# Recognizing a streptococcal DUF6287 protein with a helical minibinder

A surface that mixes carboxylates with aromatic and aliphatic side chains poses a chemical problem: a partner must cover nonpolar groups while compensating charged ones for the water they lose. The target here, a DUF6287 domain-containing protein from Streptococcus, presents such a surface.

Target sequence: MNIEEILAGDFSSIAGTWENDYEERLVFDDKGLVSETYQVTLTTALAEGGFLSTQFEPIRALVGGALIRFIPSGIDASNPDTQDRSKHFKDRIWLSQSNGDLAFAREFYYKID

Starting binder: MIELWDATIEEKPDGTEEELKALFRRLLREYLESHGPVSDEEFIFAYVQLLPAFLAYWRAKRQ

The predicted pose of the binder on its target:
Amino acid sequence: MNIEEILAGDFSSIAGTWENDYEERLVFDDKGLVSETYQVTLTTALAEGGFLSTQFEPIRALVGGALIRFIPSGIDASNPDTQDRSKHFKDRIWLSQSNGDLAFAREFYYKID
Amino acid sequence: MIELWDATIEEKPDGTEEELKALFRRLLREYLESHGPVSDEEFIFAYVQLLPAFLAYWRAKRQ
Repeated sequence: MNIEEILAGDFSSIAGTWENDYEERLVFDDKGLVSETYQVTLTTALAEGGFLSTQFEPIRALVGGALIRFIPSGIDASNPDTQDRSKHFKDRIWLSQSNGDLAFAREFYYKID
Repeated sequence: MIELWDATIEEKPDGTEEELKALFRRLLREYLESHGPVSDEEFIFAYVQLLPAFLAYWRAKRQ
């Protein structure tokens, strides 16, 4: 996973299928999220703490997007109140509404191909 | 929607936050799918958007 490339609009380092423990899937190609109705936008993208945060939203939506985080292997996404319970040795993706609660381990997406 | 939140809490009244999140995720998917096919993106977005309100409701109910 290369967050500098993603920030520049090149998603090829994460191209493929990502799945969490609930078997929910996100598919990326070199241009971004493969979806007819949803998108990952970079207009609010922020690289901090070694991972990238940006928006996951309906293609027509301009308000109320969800946060999507692209977290490279070796990066700990813990905050003062909770621990990152994911597999830190893997690249992973996480979605939340805010910076508040940390996702529990089953909610993180890992590349399956 | 409050009916779904109440059903979730009542199924696990002493559940941890993790247990409640997992249960809400399951019941929300069942609810949405009862109204027609739902893509993973659609479900994921709905879950993420609704989760903070559900957790606030659950925390208020615990008192």

All structures and binding effects are computed, and none is measured by experiment. The candidates form a ranked series, each compared with the working design, the best one so far.

## 1. Positions 25 and 29

This candidate mutates R to E at position 25 and R to A at position 29, in the binder's second helix. Both arginines form salt bridges with target E24, and binder R25 also pairs with target E107 and rests against Y22.

The mutations sharply reduce predicted binding, and no reliable binding mode emerges. Lost salt bridges and charge repulsion are likely causes, although the two effects cannot be separated.

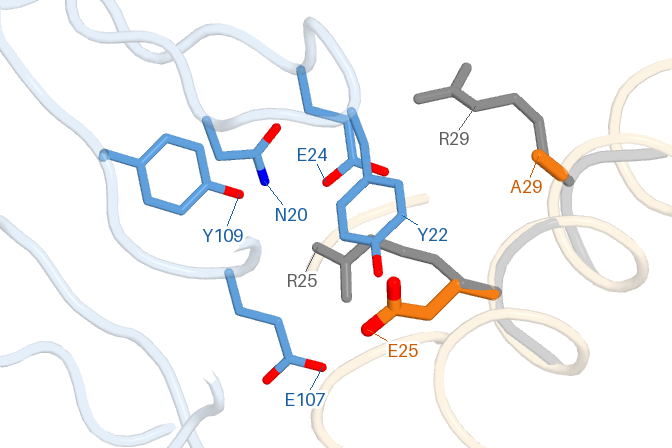
R to E at 25 and R to A at 29, overlaid on the earlier pose, with old side chains gray, new ones orange and target residues, including E24 and E107, blue. Throughout, dashed lines are the polar contacts of just the one model drawn; the text follows the consensus of the predictions, so the two can differ.

## 2. Position 55

The mutation is L to Y at position 55, in the third helix, where leucine only grazes target D101.

The modelled interaction persists essentially unaltered, and leucine stays. Tyrosine makes the same marginal contact, suggesting a peripheral position.

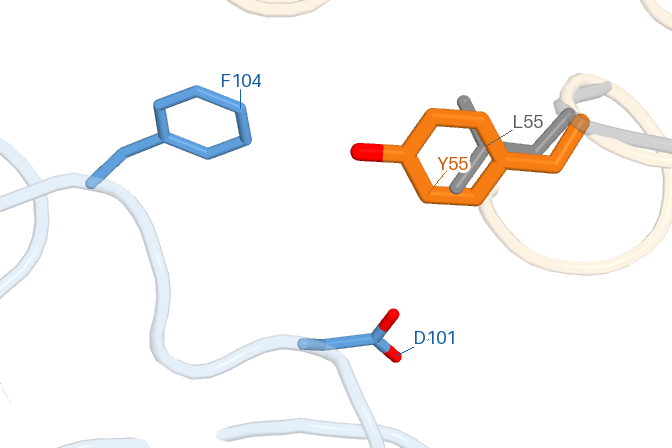
L to Y at 55, near target D101 and F104.

## 3. Position 25

R to P at position 25 replaces the arginine that meets target Y22, E24 and E107.

The complex is predicted to be far looser, and its geometry is uncertain. Proline cannot form the salt bridges and probably disturbs the helix too.

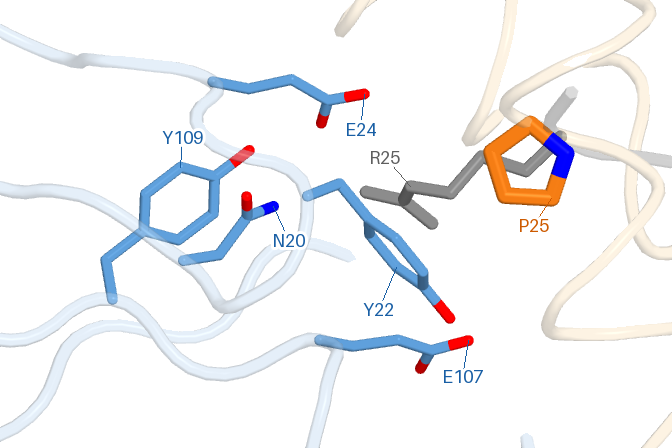
R to P at 25, with target Y22, E24 and E107.

## 4. Position 25

R to W at position 25 offers an aromatic ring to target Y22 in place of the cation that pairs with E24 and E107.

Predicted affinity worsens greatly, and the binder cannot be placed with confidence. Glutamate, proline and tryptophan all lack positive charge, plausibly their common defect. The working design keeps arginine.

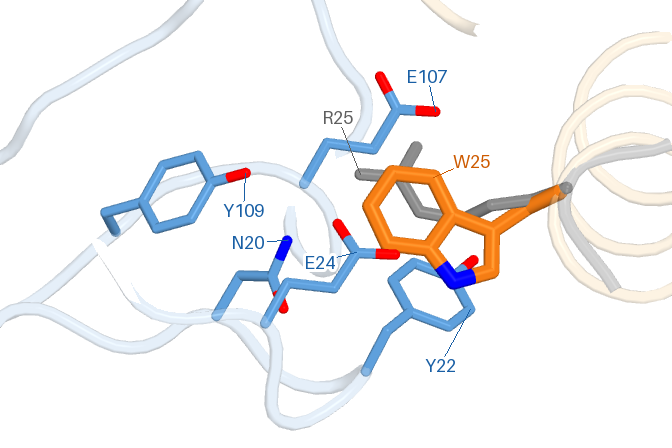
R to W at 25, overlaid on the earlier pose beside target Y22, E24 and E107.

## 5. Positions 44 and 45

The third helix takes I to E at position 44 and F to R at position 45. The isoleucine contacts target E24, L26, L95 and Y109, while the phenylalanine lies against target Y38, F56, P58, G65 and A66.

For this variant, computed affinity declines steeply, with no dependable arrangement of the partners. Burying charges on a largely nonpolar patch is probably too costly.

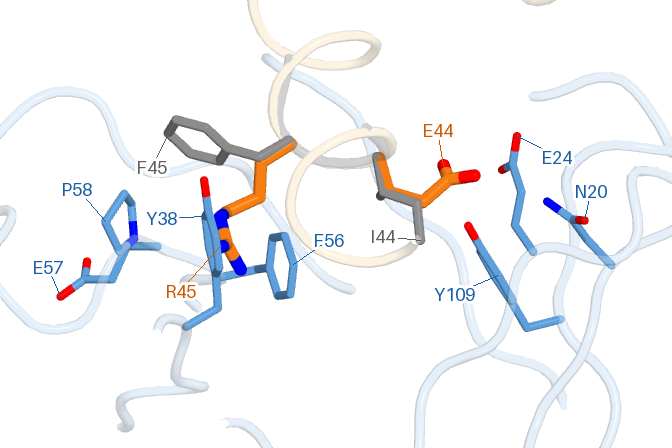
I to E at 44 and F to R at 45, overlaid on the earlier pose near target E24, Y38, F56 and Y109.

## 6. Position 21

K to R at position 21 changes a second-helix lysine that touches target F104 and pairs with E107.

The mutation boosts predicted binding and enters the working design. Arginine keeps both contacts and adds a salt bridge to target D101, while binder R25 now also packs against target E107. The broad guanidinium group probably spans two carboxylates better than lysine's ammonium can.

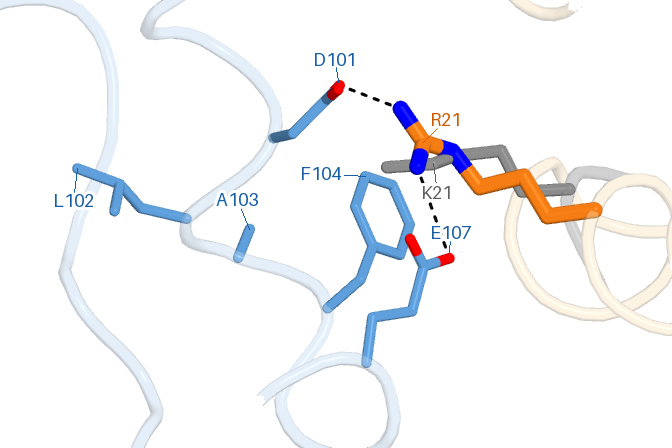
K to R at 21, with target D101, F104 and E107.

## 7. Positions 21 and 42

R to L at position 21 accompanies E to L at position 42. The arginine engages target D101, E107 and F104, and the third-helix glutamate leans on target Y38.

Once both are introduced, the modelled interaction weakens. The leucines still touch target F104 and Y38, so the missing salt bridges are the likeliest explanation, though neither mutation is isolated.

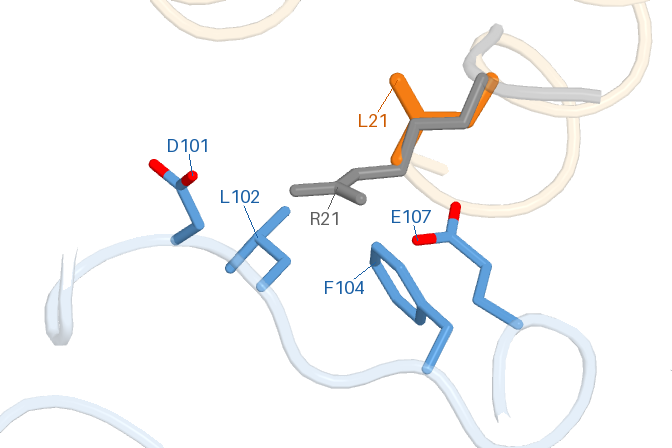
R to L at 21, with target D101, F104 and E107.

## 8. Position 45

F to R at position 45, now alone, replaces the ring lying among target Y38, F56, E57, P58, G65 and A66.

This complex is expected to be looser. Arginine retains target Y38, F56 and P58 but loses the rest, and hydrogen bonds from binder E41 to target S35 and binder Q49 to target Q97 disappear. A flat, nonpolar ring apparently seats this helix better.

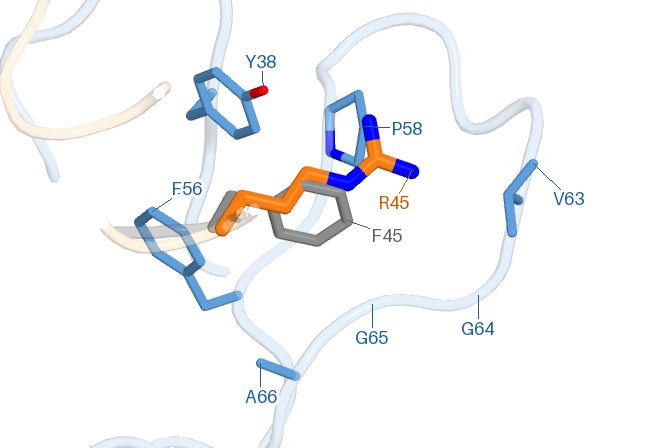
F to R at 45, with target Y38, F56, P58 and A66.

## 9. Positions 20 and 48

The mutations are L to M at position 20, a second-helix site without steady target contact, and V to T at position 48, where the third helix meets target A66, L95, S96 and Q97.

Predicted affinity is roughly maintained, and neither mutation is kept. Methionine stays out of contact, and threonine keeps only target L95. Binder F45 loses target A66, while binder R25 gains packing against target E24. Threonine's valine-like shape may make it tolerable.

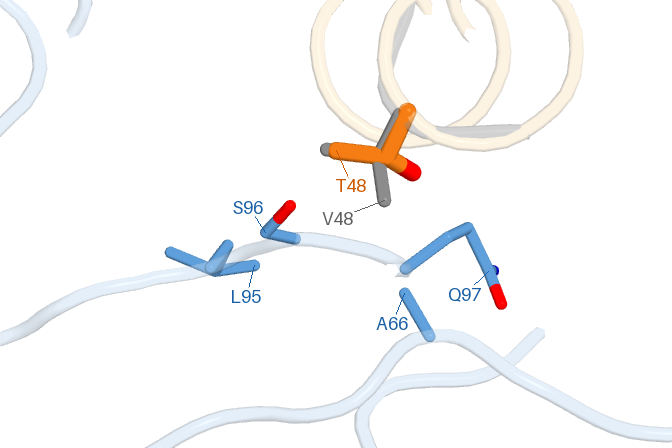
V to T at 48, with target A66, L95, S96 and Q97.

## 10. Positions 32 and 43

L to M at position 32 alters a second-helix residue with no lasting target contact. F to H at position 43 alters a third-helix ring resting on target E24.

Computed affinity improves, and both mutations are carried forward. Histidine hydrogen-bonds to target E24, while methionine finds no steady partner. A donor plausibly suits the carboxylate better than a phenyl ring, but the gain belongs to the pair.

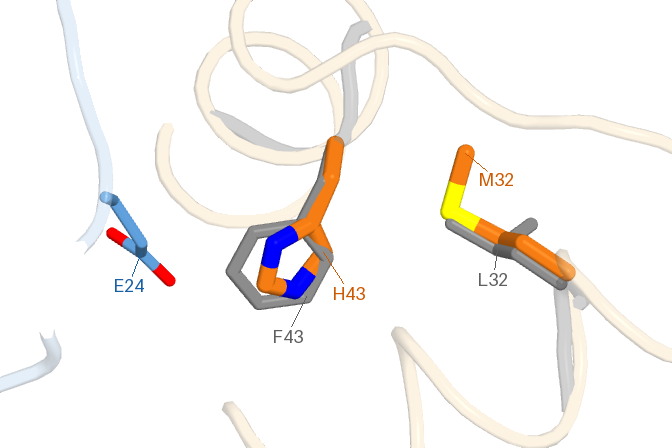
F to H at 43 and L to M at 32, with target E24.

## 11. Positions 41 and 42

This candidate combines E to F at position 41 with E to Y at position 42. Both glutamates touch target Y38, and binder E41 also contacts target F56 and hydrogen-bonds to S35.

Together they greatly reduce predicted binding. Phenylalanine adds target L26 and L33 but forfeits the hydrogen bond, and tyrosine scarcely reaches target Y38. Binder I44 and Q49 lose packing against target L26 and Q97, respectively, suggesting that the added bulk displaces the helix.

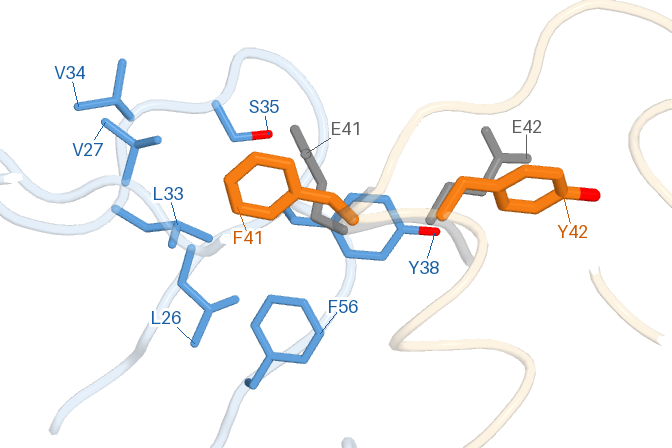
E to F at 41 and E to Y at 42, with target L26, S35, Y38 and F56.

## 12. Positions 18 and 21

E to I at position 18 joins R to K at position 21. Both original side chains touch target F104, and the arginine bridges target D101 and E107.

The modelled interaction weakens drastically, leaving no trustworthy placement. Lysine supports a defined complex in the starting binder, so losing E18 may contribute, alone or in combination.

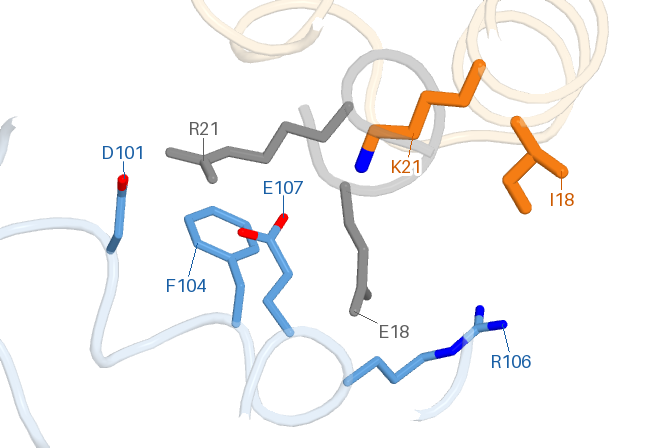
E to I at 18 and R to K at 21, overlaid on the earlier pose near target D101, F104 and E107.

## 13. Positions 5 and 17

W to F at position 5 lies in the first helix, without steady target contact. E to Q at position 17 lies in the second, against target F104.

The complex is predicted to be tighter, and both mutations join the working design. Glutamine still touches target F104, phenylalanine stays off the interface, and binder Q49 loses packing against target Q97. These contacts do not explain the gain.

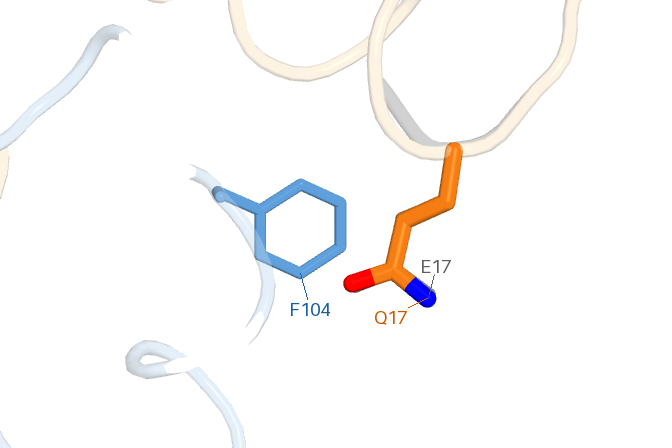
E to Q at 17, beside target F104.

## 14. Positions 17 and 48

Q to W at position 17, beside target F104, is paired with V to S at position 48, against target A66, L95, S96 and Q97.

Predicted affinity worsens. Tryptophan keeps its contact, but serine only brushes its neighbors. Although binder I44 gains target L95, binder Q49 loses its hydrogen bond and binder R25 its packing against target E107. Serine may be too small, though tryptophan could share the blame.

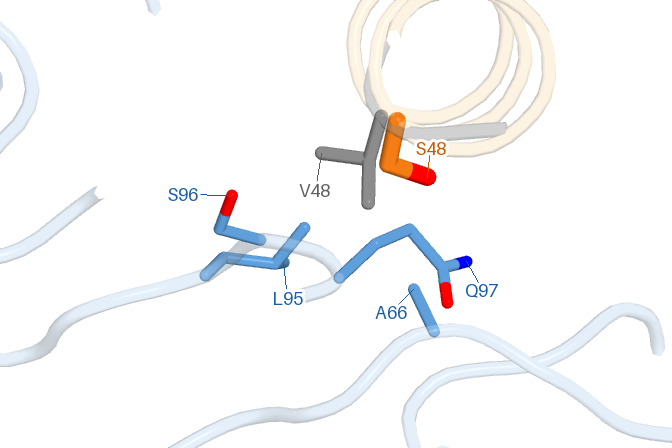
V to S at 48, with target A66, L95, S96 and Q97.

## 15. Position 21

R to N at position 21 replaces the arginine spanning target D101, F104 and E107.

For this variant, computed affinity declines. Asparagine hardly reaches target F104 or E107, and binder R25 and Y47 no longer pack against that glutamate. Both length and charge appear to matter.

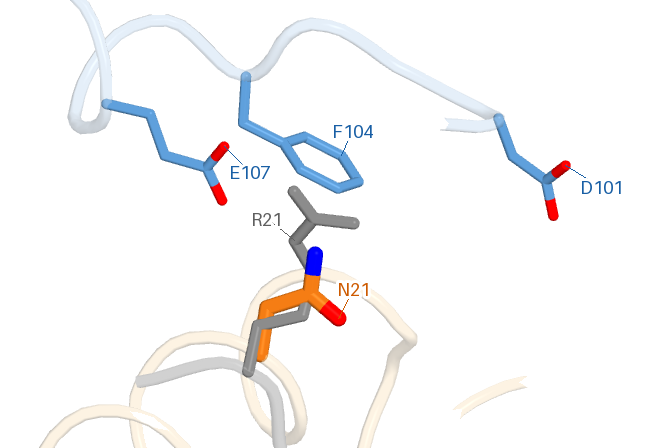
R to N at 21, with target D101, F104 and E107.

## 16. Positions 17 and 21

Q to L at position 17 and R to L at position 21 change two neighbors of target F104, the second also paired with target D101 and E107.

The mutations reduce predicted binding. Both leucines touch target F104, and binder L17 adds target L102. However, position 21 loses its salt bridges, and binder R25 and Y47 lose packing against target E107. Extra nonpolar contact apparently cannot compensate.

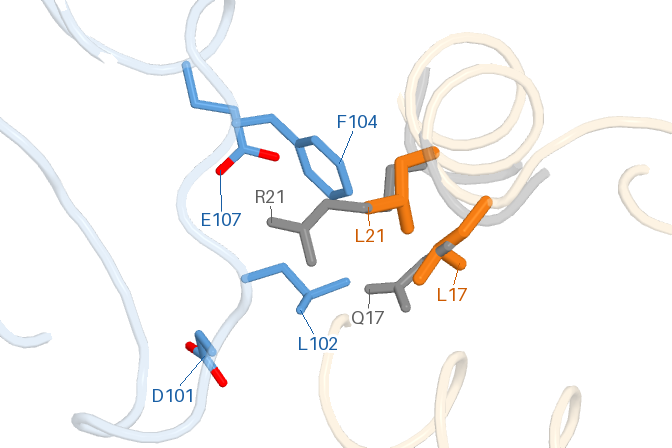
Q to L at 17 and R to L at 21, with target D101, L102, F104 and E107.

## 17. Position 51

L to F at position 51 changes a third-helix residue in glancing contact with target D101.

Once it is introduced, the modelled interaction weakens. Phenylalanine makes no steady target contact, and so small a change in contacts leaves the decline unexplained.

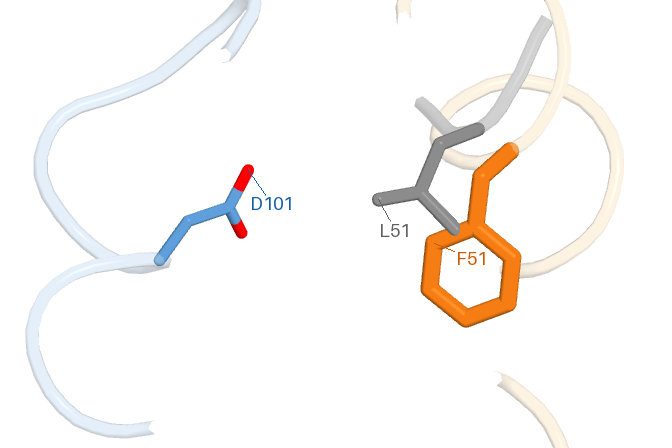
L to F at 51, near target D101.

## What the target wants

The best design is candidate 13, predicted to bind far better than the start, with a confidently modelled interface. It differs by carrying F5, Q17, R21, M32 and H43.

Final binder: MIELFDATIEEKPDGTQEELRALFRRLLREYMESHGPVSDEEHIFAYVQLLPAFLAYWRAKRQ

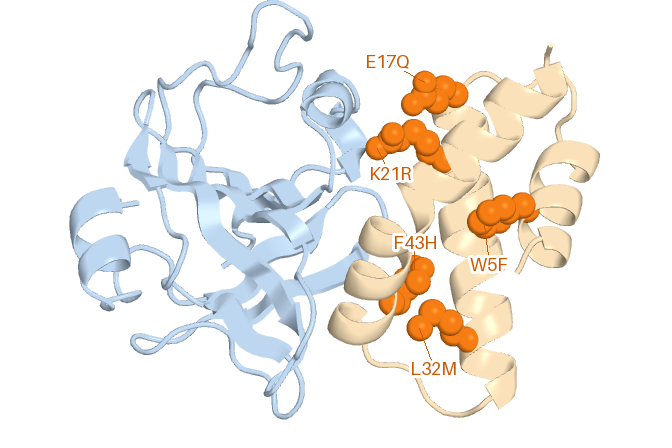
The final complex, with the target pale blue, the binder pale orange and mutated side chains as orange spheres.

On the binder's second helix, the predictions favor long cations: R21 for target D101 and E107, and R25 for target E24 and E107, each also resting against an aromatic ring. On the third helix, they favor nonpolar I44, F45 and V48 over the patch formed by target L26, Y38, F56, A66 and L95, with threonine tolerated at 48. Around this core, binder E41, H43, Y47 and Q49 hydrogen-bond to target S35, E24, E107 and Q97, respectively.

The predictions disfavor replacing either arginine, putting charge into the nonpolar core, and phenylalanine at binder position 51. Paired mutations also caution against aromatic bulk at 41 and 42, isoleucine at 18 and serine at 48.